Single replacements in a minibinder for Vannielia Skp

The target was the periplasmic chaperone for outer membrane proteins Skp, from Vannielia.

Target sequence: MMALGLALGGAGAAAAQDANRPAFSVLTLNQERLFQSTLFGQRLQRELNAARAELIAENSRIQEELEAEEAKLTEQRAGMDPAAFRALADAFDERVTAIRAEQEAKTRSLQRKQERDQQVFNSAIVGVVREVVEERGASVVLDSRAILLAATGVDVTDVVRARVDAILGDGGTLSTPEEPAETPGETPFSTGEPADDGTGSD

Starting binder sequence: MELLFLLLMLSGPLPDGQITEDERDQVEALFQEYQQGDQDEEAGDRLIERAAEVLGIESEDDIENLKKQFRFWNR

Computed backbone of the complex, before any changes:
């Protein structure tokens, strides 16, 4: 009697199906794979990796120069007044400390660029994801890495990837360049950073 | 502590390019233990070895390079 025969065409069966249907359906999306596999995400990763490689190379050159300078100071020690040597060694140590602080600031700036690029990517794809969700009649999309049980057939990662590539390409000018002069401790320039609330900062 | 993370990021030995919050907490605890001790060269080398184990850095060449860099910059 469970309305099994009603599924064959009764108007009440159709109405009951609508009333008993889940209020929403679920899709899954692998955000990490999207970032790694889209033209946009791949361009952002290449730019970040190039900036990191430049900083690594710069740090290595600086360290080699400082090590050579330290070695020269060590060779000169035996022929130098002890107080004069101590003064030169102290000045060298101060220089090393100052250079370290500069390299730490550049590293922090690169970390901020990485965070901004992820935010730009996430913001840029939200419209594409919404379109896919609406087309599929879904109510929610979940990160597939959070799914404990294996579900098949609901993963839209490849569909979203292809559409992001078609609509956005590599993103053109959407990435944020590293800002060495304006960002590292010069001013608390954060008025453009209110994204936590979703409102303008002013 | 910023020096240790600077070296880890600049040396590029991280397999994922990222440090999890749990890994960061463990490395921070190792660094605090180092700061409370003698801070000699052997203690610094042990700090690097233990941090590398936490972060899954297995290359002996990378670990030796990190030790050299830590000794130089941690003056």
């Amino acid at each position: 009697m469970m309305a099994l025969g009603l599924a064959l065409g009764g108007a009440g069966a159709a109405a009951a199906q609508d009333a008993n249907r889940p209020a929403f359906s679920v899709l899954t999306l692998n955000q990490e794979r999207l970032f790694q596999s889209t033209l946009f995400g791949q361009r952002l990763q290449r730019e970040l990796n190039a900036a990191r490689a430049e900083l690594i190379a710069e740090n290595s050159r600086i360290q080699e120069e400082l090590e050579a300078e330290e070695a020269k100071l060590t060779e000169q020690r035996a022929g130098m007044d002890p107080a004069a040597f101590r003064a030169l060694a102290d000045a060298f140590d101060e220089r090393v400390t100052a250079i370290r602080a500069e390299q730490e600031a550049k590293t922090r700036s690169l970390q901020r660029k990485q965070e901004r690029d992820q935010q730009v990517f996430n913001s840029a794809i939200v419209g594409v994801v919404r379109e896919v969700v609406e087309e599929r009649g879904a109510s929610v999309v979940l990160d597939s890495r959070a799914i404990l049980l294996a579900a098949t057939g609901v993963d839209v990662t490849d569909v979203v990837r292809a559409r992001v590539d078609a609509i956005l390409g590599d993103g053109g000018t959407l990435s944020t360049p590293e800002e060495p002069a304006e960002t590292p401790g010069e001013t608390p320039f954060s008025t453009g950073e209110p994204a936590d609330d979703g409102t303008g900062s002013d | 502590m910023e020096l240790l993370f600077l070296l880890l990021m600049l040396s590029g030995p991280l397999p994922d390019g990222q440090i999890t919050e749990d890994e960061r907490d463990q490395v921070e605890a190792l660094f605090q233990e180092y700061q409370q001790g003698d801070q000699d060269e052997e203690a610094g080398d042990r700090l690097i070895e233990r941090a590398a184990e936490v972060l899954g850095i297995e290359s002996e060449d990378d670990i030796e390079n990190l030790k050299k860099q830590f000794r130089f910059w941690n003056r």

Every structure and reported effect came from a computed prediction of the interface, and none was measured.

With threonine in place of Leu6, in its first helix, the binder was predicted to rank above the starting design. The leucine had rested against the target's Glu104 and Thr107, and the threonine kept only Glu104, while the binder's Met9 gained a backbone hydrogen bond to the target's Arg52. A smaller, more polar side chain may have suited these polar neighbours and let the helix settle differently. This design became the running best.

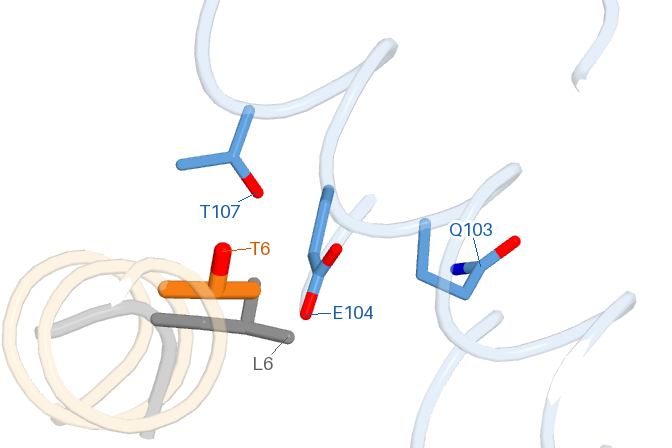
Threonine (orange) in place of the binder's Leu6 (gray), with the target's Gln103, Glu104 and Thr107 (blue). Each close-up shows one of several predicted models, with close polar atoms joined by dashes; a bond that most other predictions lack is treated as absent in the text.

Once arginine was put in place of Lys68, in the fourth helix, the binder was expected to hold the target about as tightly as before. The lysine had no consistent contact, whereas the arginine formed a salt bridge with the target's Glu67, and the binder's Gln69 came against the target's Gln63. Exposed charge pairs compete with water and often add little, which may have applied here. Lys68 stayed.

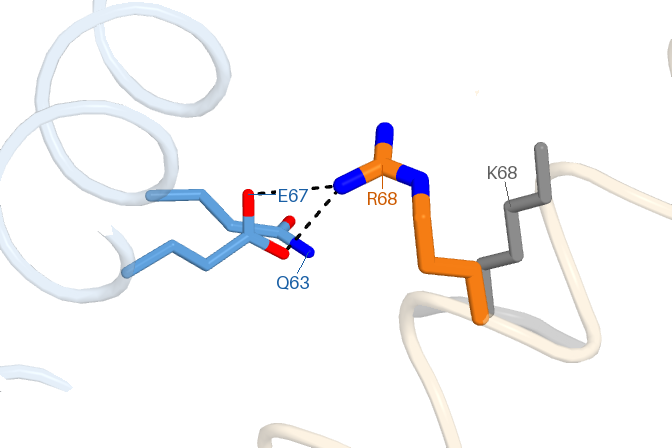
Arginine in place of the binder's Lys68, with the target's Gln63 and Glu67.

The design with histidine in place of Leu10, in the first helix, behaved in the prediction as a severely compromised binder. The leucine had nestled against Leu55, Ile56 and Asn59 on a target helix, but the histidine only grazed Ile56. The backbone hydrogen bond from the binder's Met9 to the target's Arg52 also disappeared. A polar ring was probably a poor match for this largely hydrophobic patch, and Leu10 was retained.

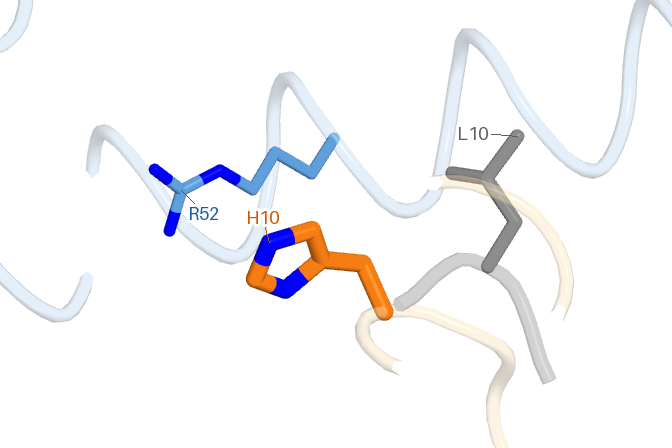
Histidine in place of the binder's Leu10, with the target's Arg52 and the old binder overlaid on the new pose.

Following the introduction of asparagine in place of Asp16, in a binder loop, the target was predicted to be bound about as well as by the running best. The aspartate had no lasting partner, and the asparagine merely brushed the target's Gln36. The binder's Gln18 picked up a hydrogen bond to the target's Gln114, without evident benefit. The charge seemed to matter little at such a loosely engaged position, and the replacement was dropped.

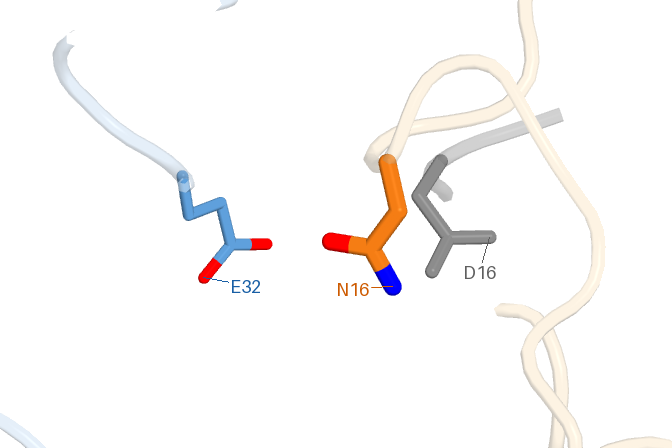
Asparagine in place of the binder's Asp16, with the target's Glu32.

For predicted binding to the target, isoleucine in place of Leu14, in the same loop, was neutral. The leucine had made glancing contact with the target's Arg52, and with isoleucine there was a backbone hydrogen bond to that residue. Such a bond needs no particular side chain, and these two are alike in size and hydrophobicity, so they may have served equally. The running best was unchanged.

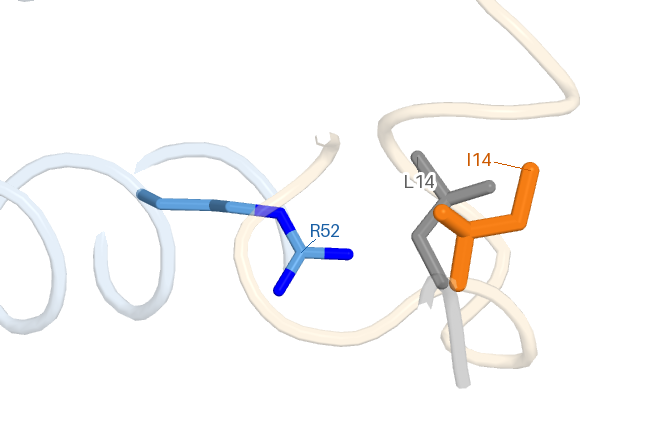
Isoleucine in place of the binder's Leu14, with the target's Arg52.

According to the prediction, the design with arginine in place of Glu2, early in the first helix, bound about as well as the running best. The glutamate had lain against the target's Glu104 and Arg108, close to the like charge of the former and salt-bridged to the latter. The arginine lost these contacts and sat near the positive charge of Arg108. With target charges of both signs nearby, either residue perhaps met some repulsion, and the salt bridge appeared dispensable. Glu2 was kept.

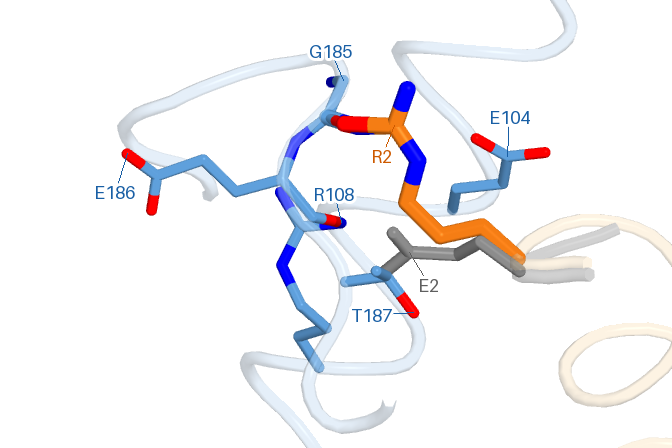
Arginine in place of the binder's Glu2, with target residues including Glu104, Arg108 and Glu186, and the old binder overlaid on the new pose.

With valine in place of Phe72, in the fourth helix, the binder ranked below the running best in predicted binding. Both side chains touched the target's Gln63, Leu66 and Glu67, but the contacts around them shifted. The binder's Trp73 lost its hydrogen bond to the target's Gln63 and its packing against Gln63 and Val96, while gaining Ile62, and the binder's Gln69 reached Gln63. The short, branched valine may have filled too little space to support the tryptophan. It was discarded.

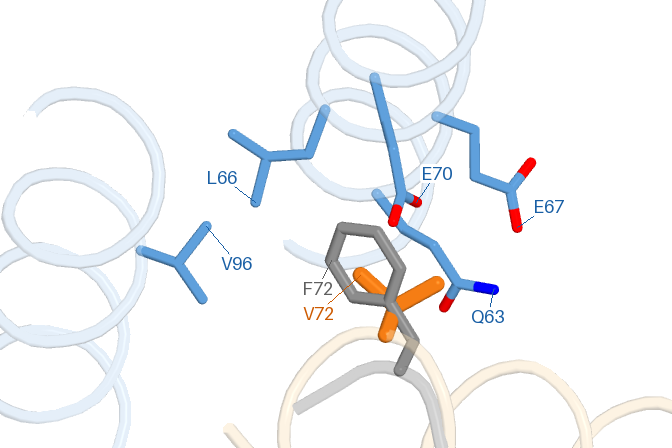
Valine in place of the binder's Phe72, with the target's Gln63, Leu66, Glu67, Glu70 and Val96.

Once methionine stood in place of Leu3, in the first helix, the modelled binder held the target more loosely than the running best did. Both residues leaned on the target's Arg100, but only with leucine was there a backbone hydrogen bond to Glu104. A new hydrogen bond between the binder's Gln18 and the target's Gln114 did not compensate. The more flexible methionine possibly seated this end of the helix less well, and Leu3 remained.

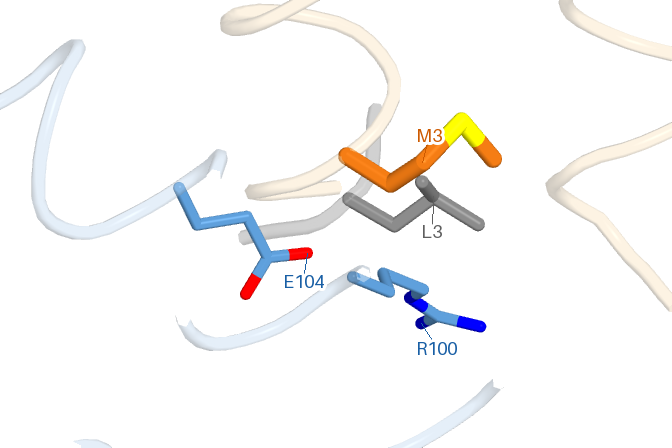
Methionine in place of the binder's Leu3, with the target's Arg100 and Glu104.

The design with aspartate in place of Asn74, in the binder's C-terminal tail, was computed to be equivalent to the running best. Each side chain only skimmed the target's Arg100. A negative charge might have attracted that arginine, but no salt bridge formed, which probably explained the lack of effect. The replacement was not carried forward.

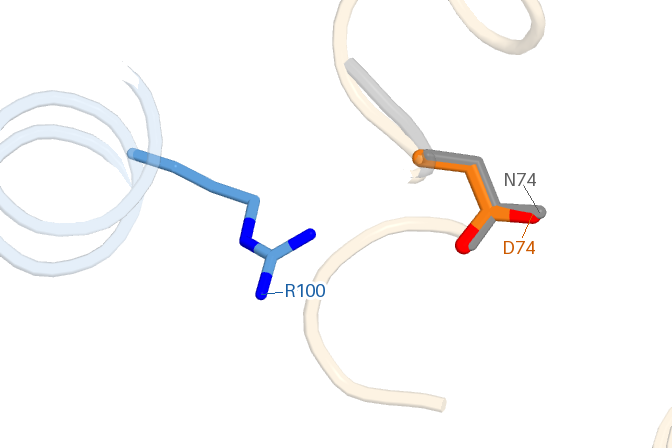
Aspartate in place of the binder's Asn74, with the target's Arg100.

Following a change to leucine in place of Phe72, the target was expected to be bound about as well as by the running best. The leucine kept the target's Gln63 and Leu66 and gave up Glu67. As with valine, the binder's Gln69 reached Gln63, and its Trp73 gained Ile62 while losing both its hydrogen bond and its packing with Gln63. This time, however, Trp73 stayed on the target's Val96. The comparison suggested that hydrophobic bulk at position 72 and the contact with Val96 mattered more than an aromatic ring or that hydrogen bond. Phe72 was left in place.

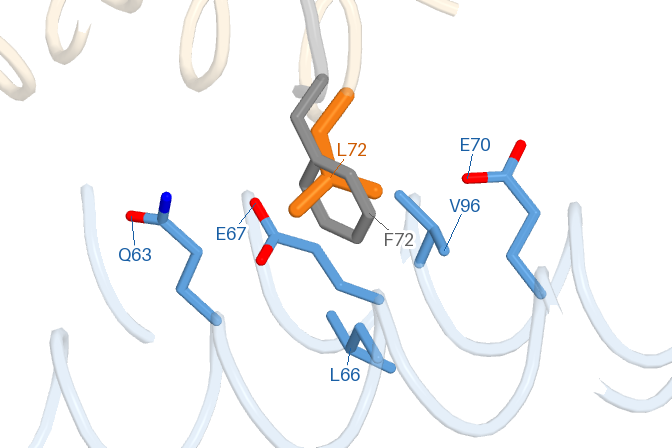
Leucine in place of the binder's Phe72, with the target's Gln63, Leu66, Glu67, Glu70 and Val96.

For binding to the target, tyrosine in place of Met9, in the first helix, was predicted to be beneficial. The methionine had touched the target's Thr107 and made a backbone hydrogen bond to Arg52. The tyrosine preserved both and also spread against Arg52, Leu110 and Gln111. Elsewhere, the binder's Asp16 now met the target's Gln45 and hydrogen-bonded to Asn49, and its Trp73 reached Ile62. A broad ring with a polar tip plausibly suited this mixed surface and drew the following loop closer. This design, carrying Thr6 and Tyr9, became the running best.

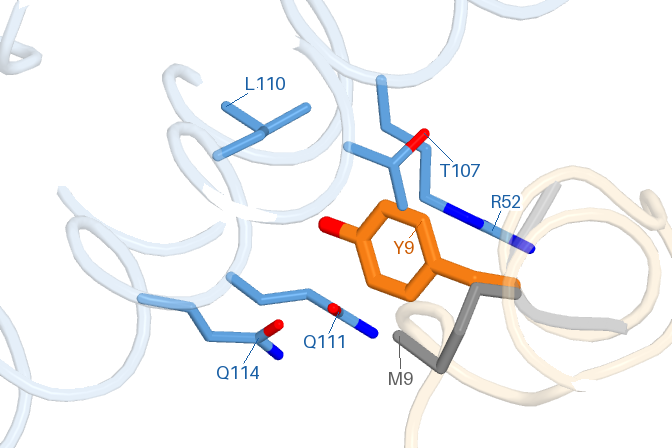
Tyrosine in place of the binder's Met9, with the target's Arg52, Thr107, Leu110, Gln111 and Gln114.

According to the prediction, arginine in place of Lys68, now alongside Tyr9, left binding about level with the running best. The lysine had faint contact with the target's Gln63, and the arginine again formed a salt bridge with Glu67. That pairing had thus brought no clear gain in either background, and the lysine stayed.

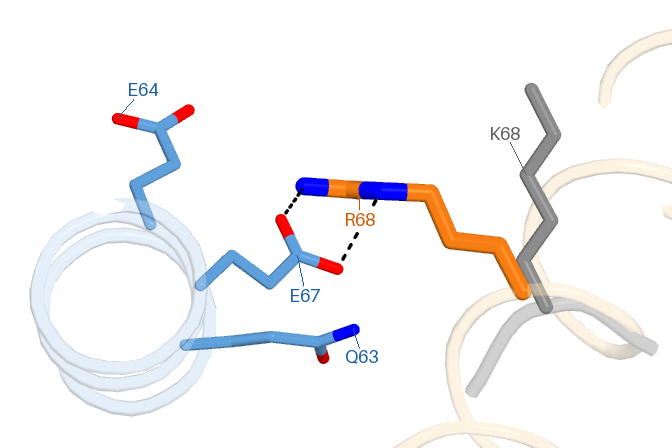
Arginine in place of the binder's Lys68, with the target's Gln63, Glu64 and Glu67.

With asparagine in place of Asp16, also in the Tyr9 background, the binder was predicted to rank alongside the running best. The aspartate by now hydrogen-bonded to the target's Gln45 and Asn49 and lay against Gln45. The asparagine kept both bonds, lost the packing and added a backbone hydrogen bond to Gln114. Neutral amides can pair with either a carboxylate or another amide, which likely made the two residues interchangeable. Asp16 was retained.

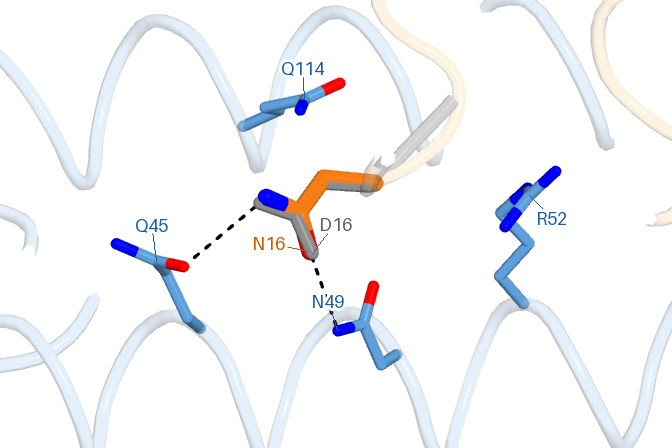
Asparagine in place of the binder's Asp16, with the target's Gln45, Asn49, Arg52 and Gln114.

Once tryptophan was introduced in place of Glu2, the binder was expected to grip the target more loosely than the running best did. The ring lay against the target's Arg108, but the glutamate's salt bridge there and its contact with Glu104 were gone. The binder's Ser11 also lost a backbone hydrogen bond to the target's Arg52, and its Trp73 lost Ile62. Arginine had given up the same salt bridge without penalty, although before Tyr9 was present, so the bulky ring more likely hurt by shifting the binder. The replacement was rejected.

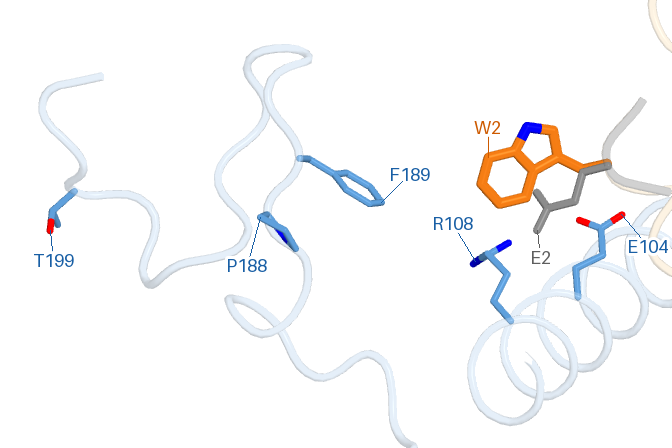
Tryptophan in place of the binder's Glu2, with target residues including Glu104, Arg108, Pro188 and Phe189.

The design with tryptophan in place of Tyr9 behaved as a weaker predicted binder than the running best. Like tyrosine, it touched the target's Arg52, Thr107, Leu110 and Gln111 and made the backbone hydrogen bond to Arg52. The losses lay nearby: the binder's Leu10 left the target's Asn59, and its Asp16 lost the packing against Gln45 and the hydrogen bond to Asn49. The larger ring may have pushed these neighbours away, and Tyr9 was kept.

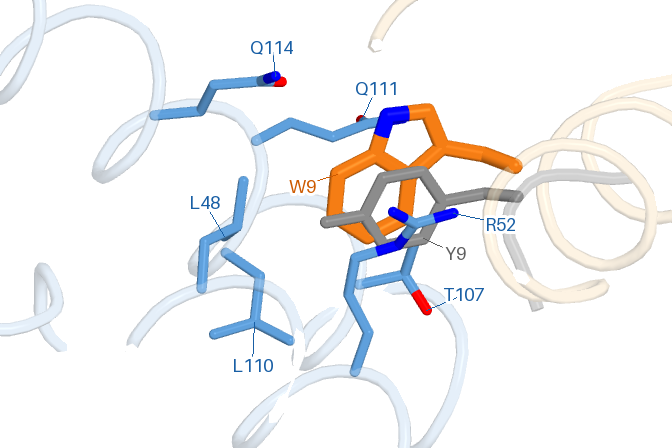
Tryptophan in place of the binder's Tyr9, with the target's Leu48, Arg52, Thr107, Leu110, Gln111 and Gln114.

The best design overall carried threonine in place of Leu6 and tyrosine in place of Met9. It ranked far above the starting design in predicted binding, and its interface was modelled with confidence.

Final binder sequence: MELLFTLLYLSGPLPDGQITEDERDQVEALFQEYQQGDQDEEAGDRLIERAAEVLGIESEDDIENLKKQFRFWNR

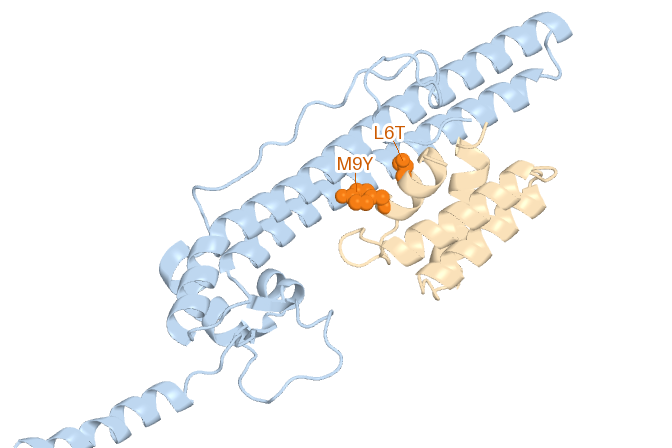
The final complex, with the target in pale blue, the binder in pale orange, and the replaced side chains, Thr6 and Tyr9, as orange spheres.

Against Skp's helical surface, the predictions favored a first helix with leucine at position 3 against the target's Arg100, the small polar threonine at 6 beside Glu104 and Thr107, tyrosine at 9 spanning Arg52, Thr107, Leu110 and Gln111, and a hydrophobic leucine at 10 on Leu55 and Ile56. In the following loop, the binder's Ser11 and Leu14 made backbone hydrogen bonds to the target's Arg52, and either aspartate or asparagine at 16 paired with Gln45 and Asn49.

At the binder's other end, the predictions favored a sizeable hydrophobic residue, phenylalanine or leucine, at 72 against the target's Leu66. The binder's Trp73 covered the target's Ile62, Leu66, Val96, Ile99 and Arg100, and its Arg75 formed salt bridges with Glu70 and Asp93, though neither residue was varied. The predictions argued most strongly against histidine at binder position 10, and also against valine at 72, methionine at 3 and tryptophan at 2 or 9. Changing the charge at 2, 16 or 74, or adding a salt bridge at 68, brought no predicted gain.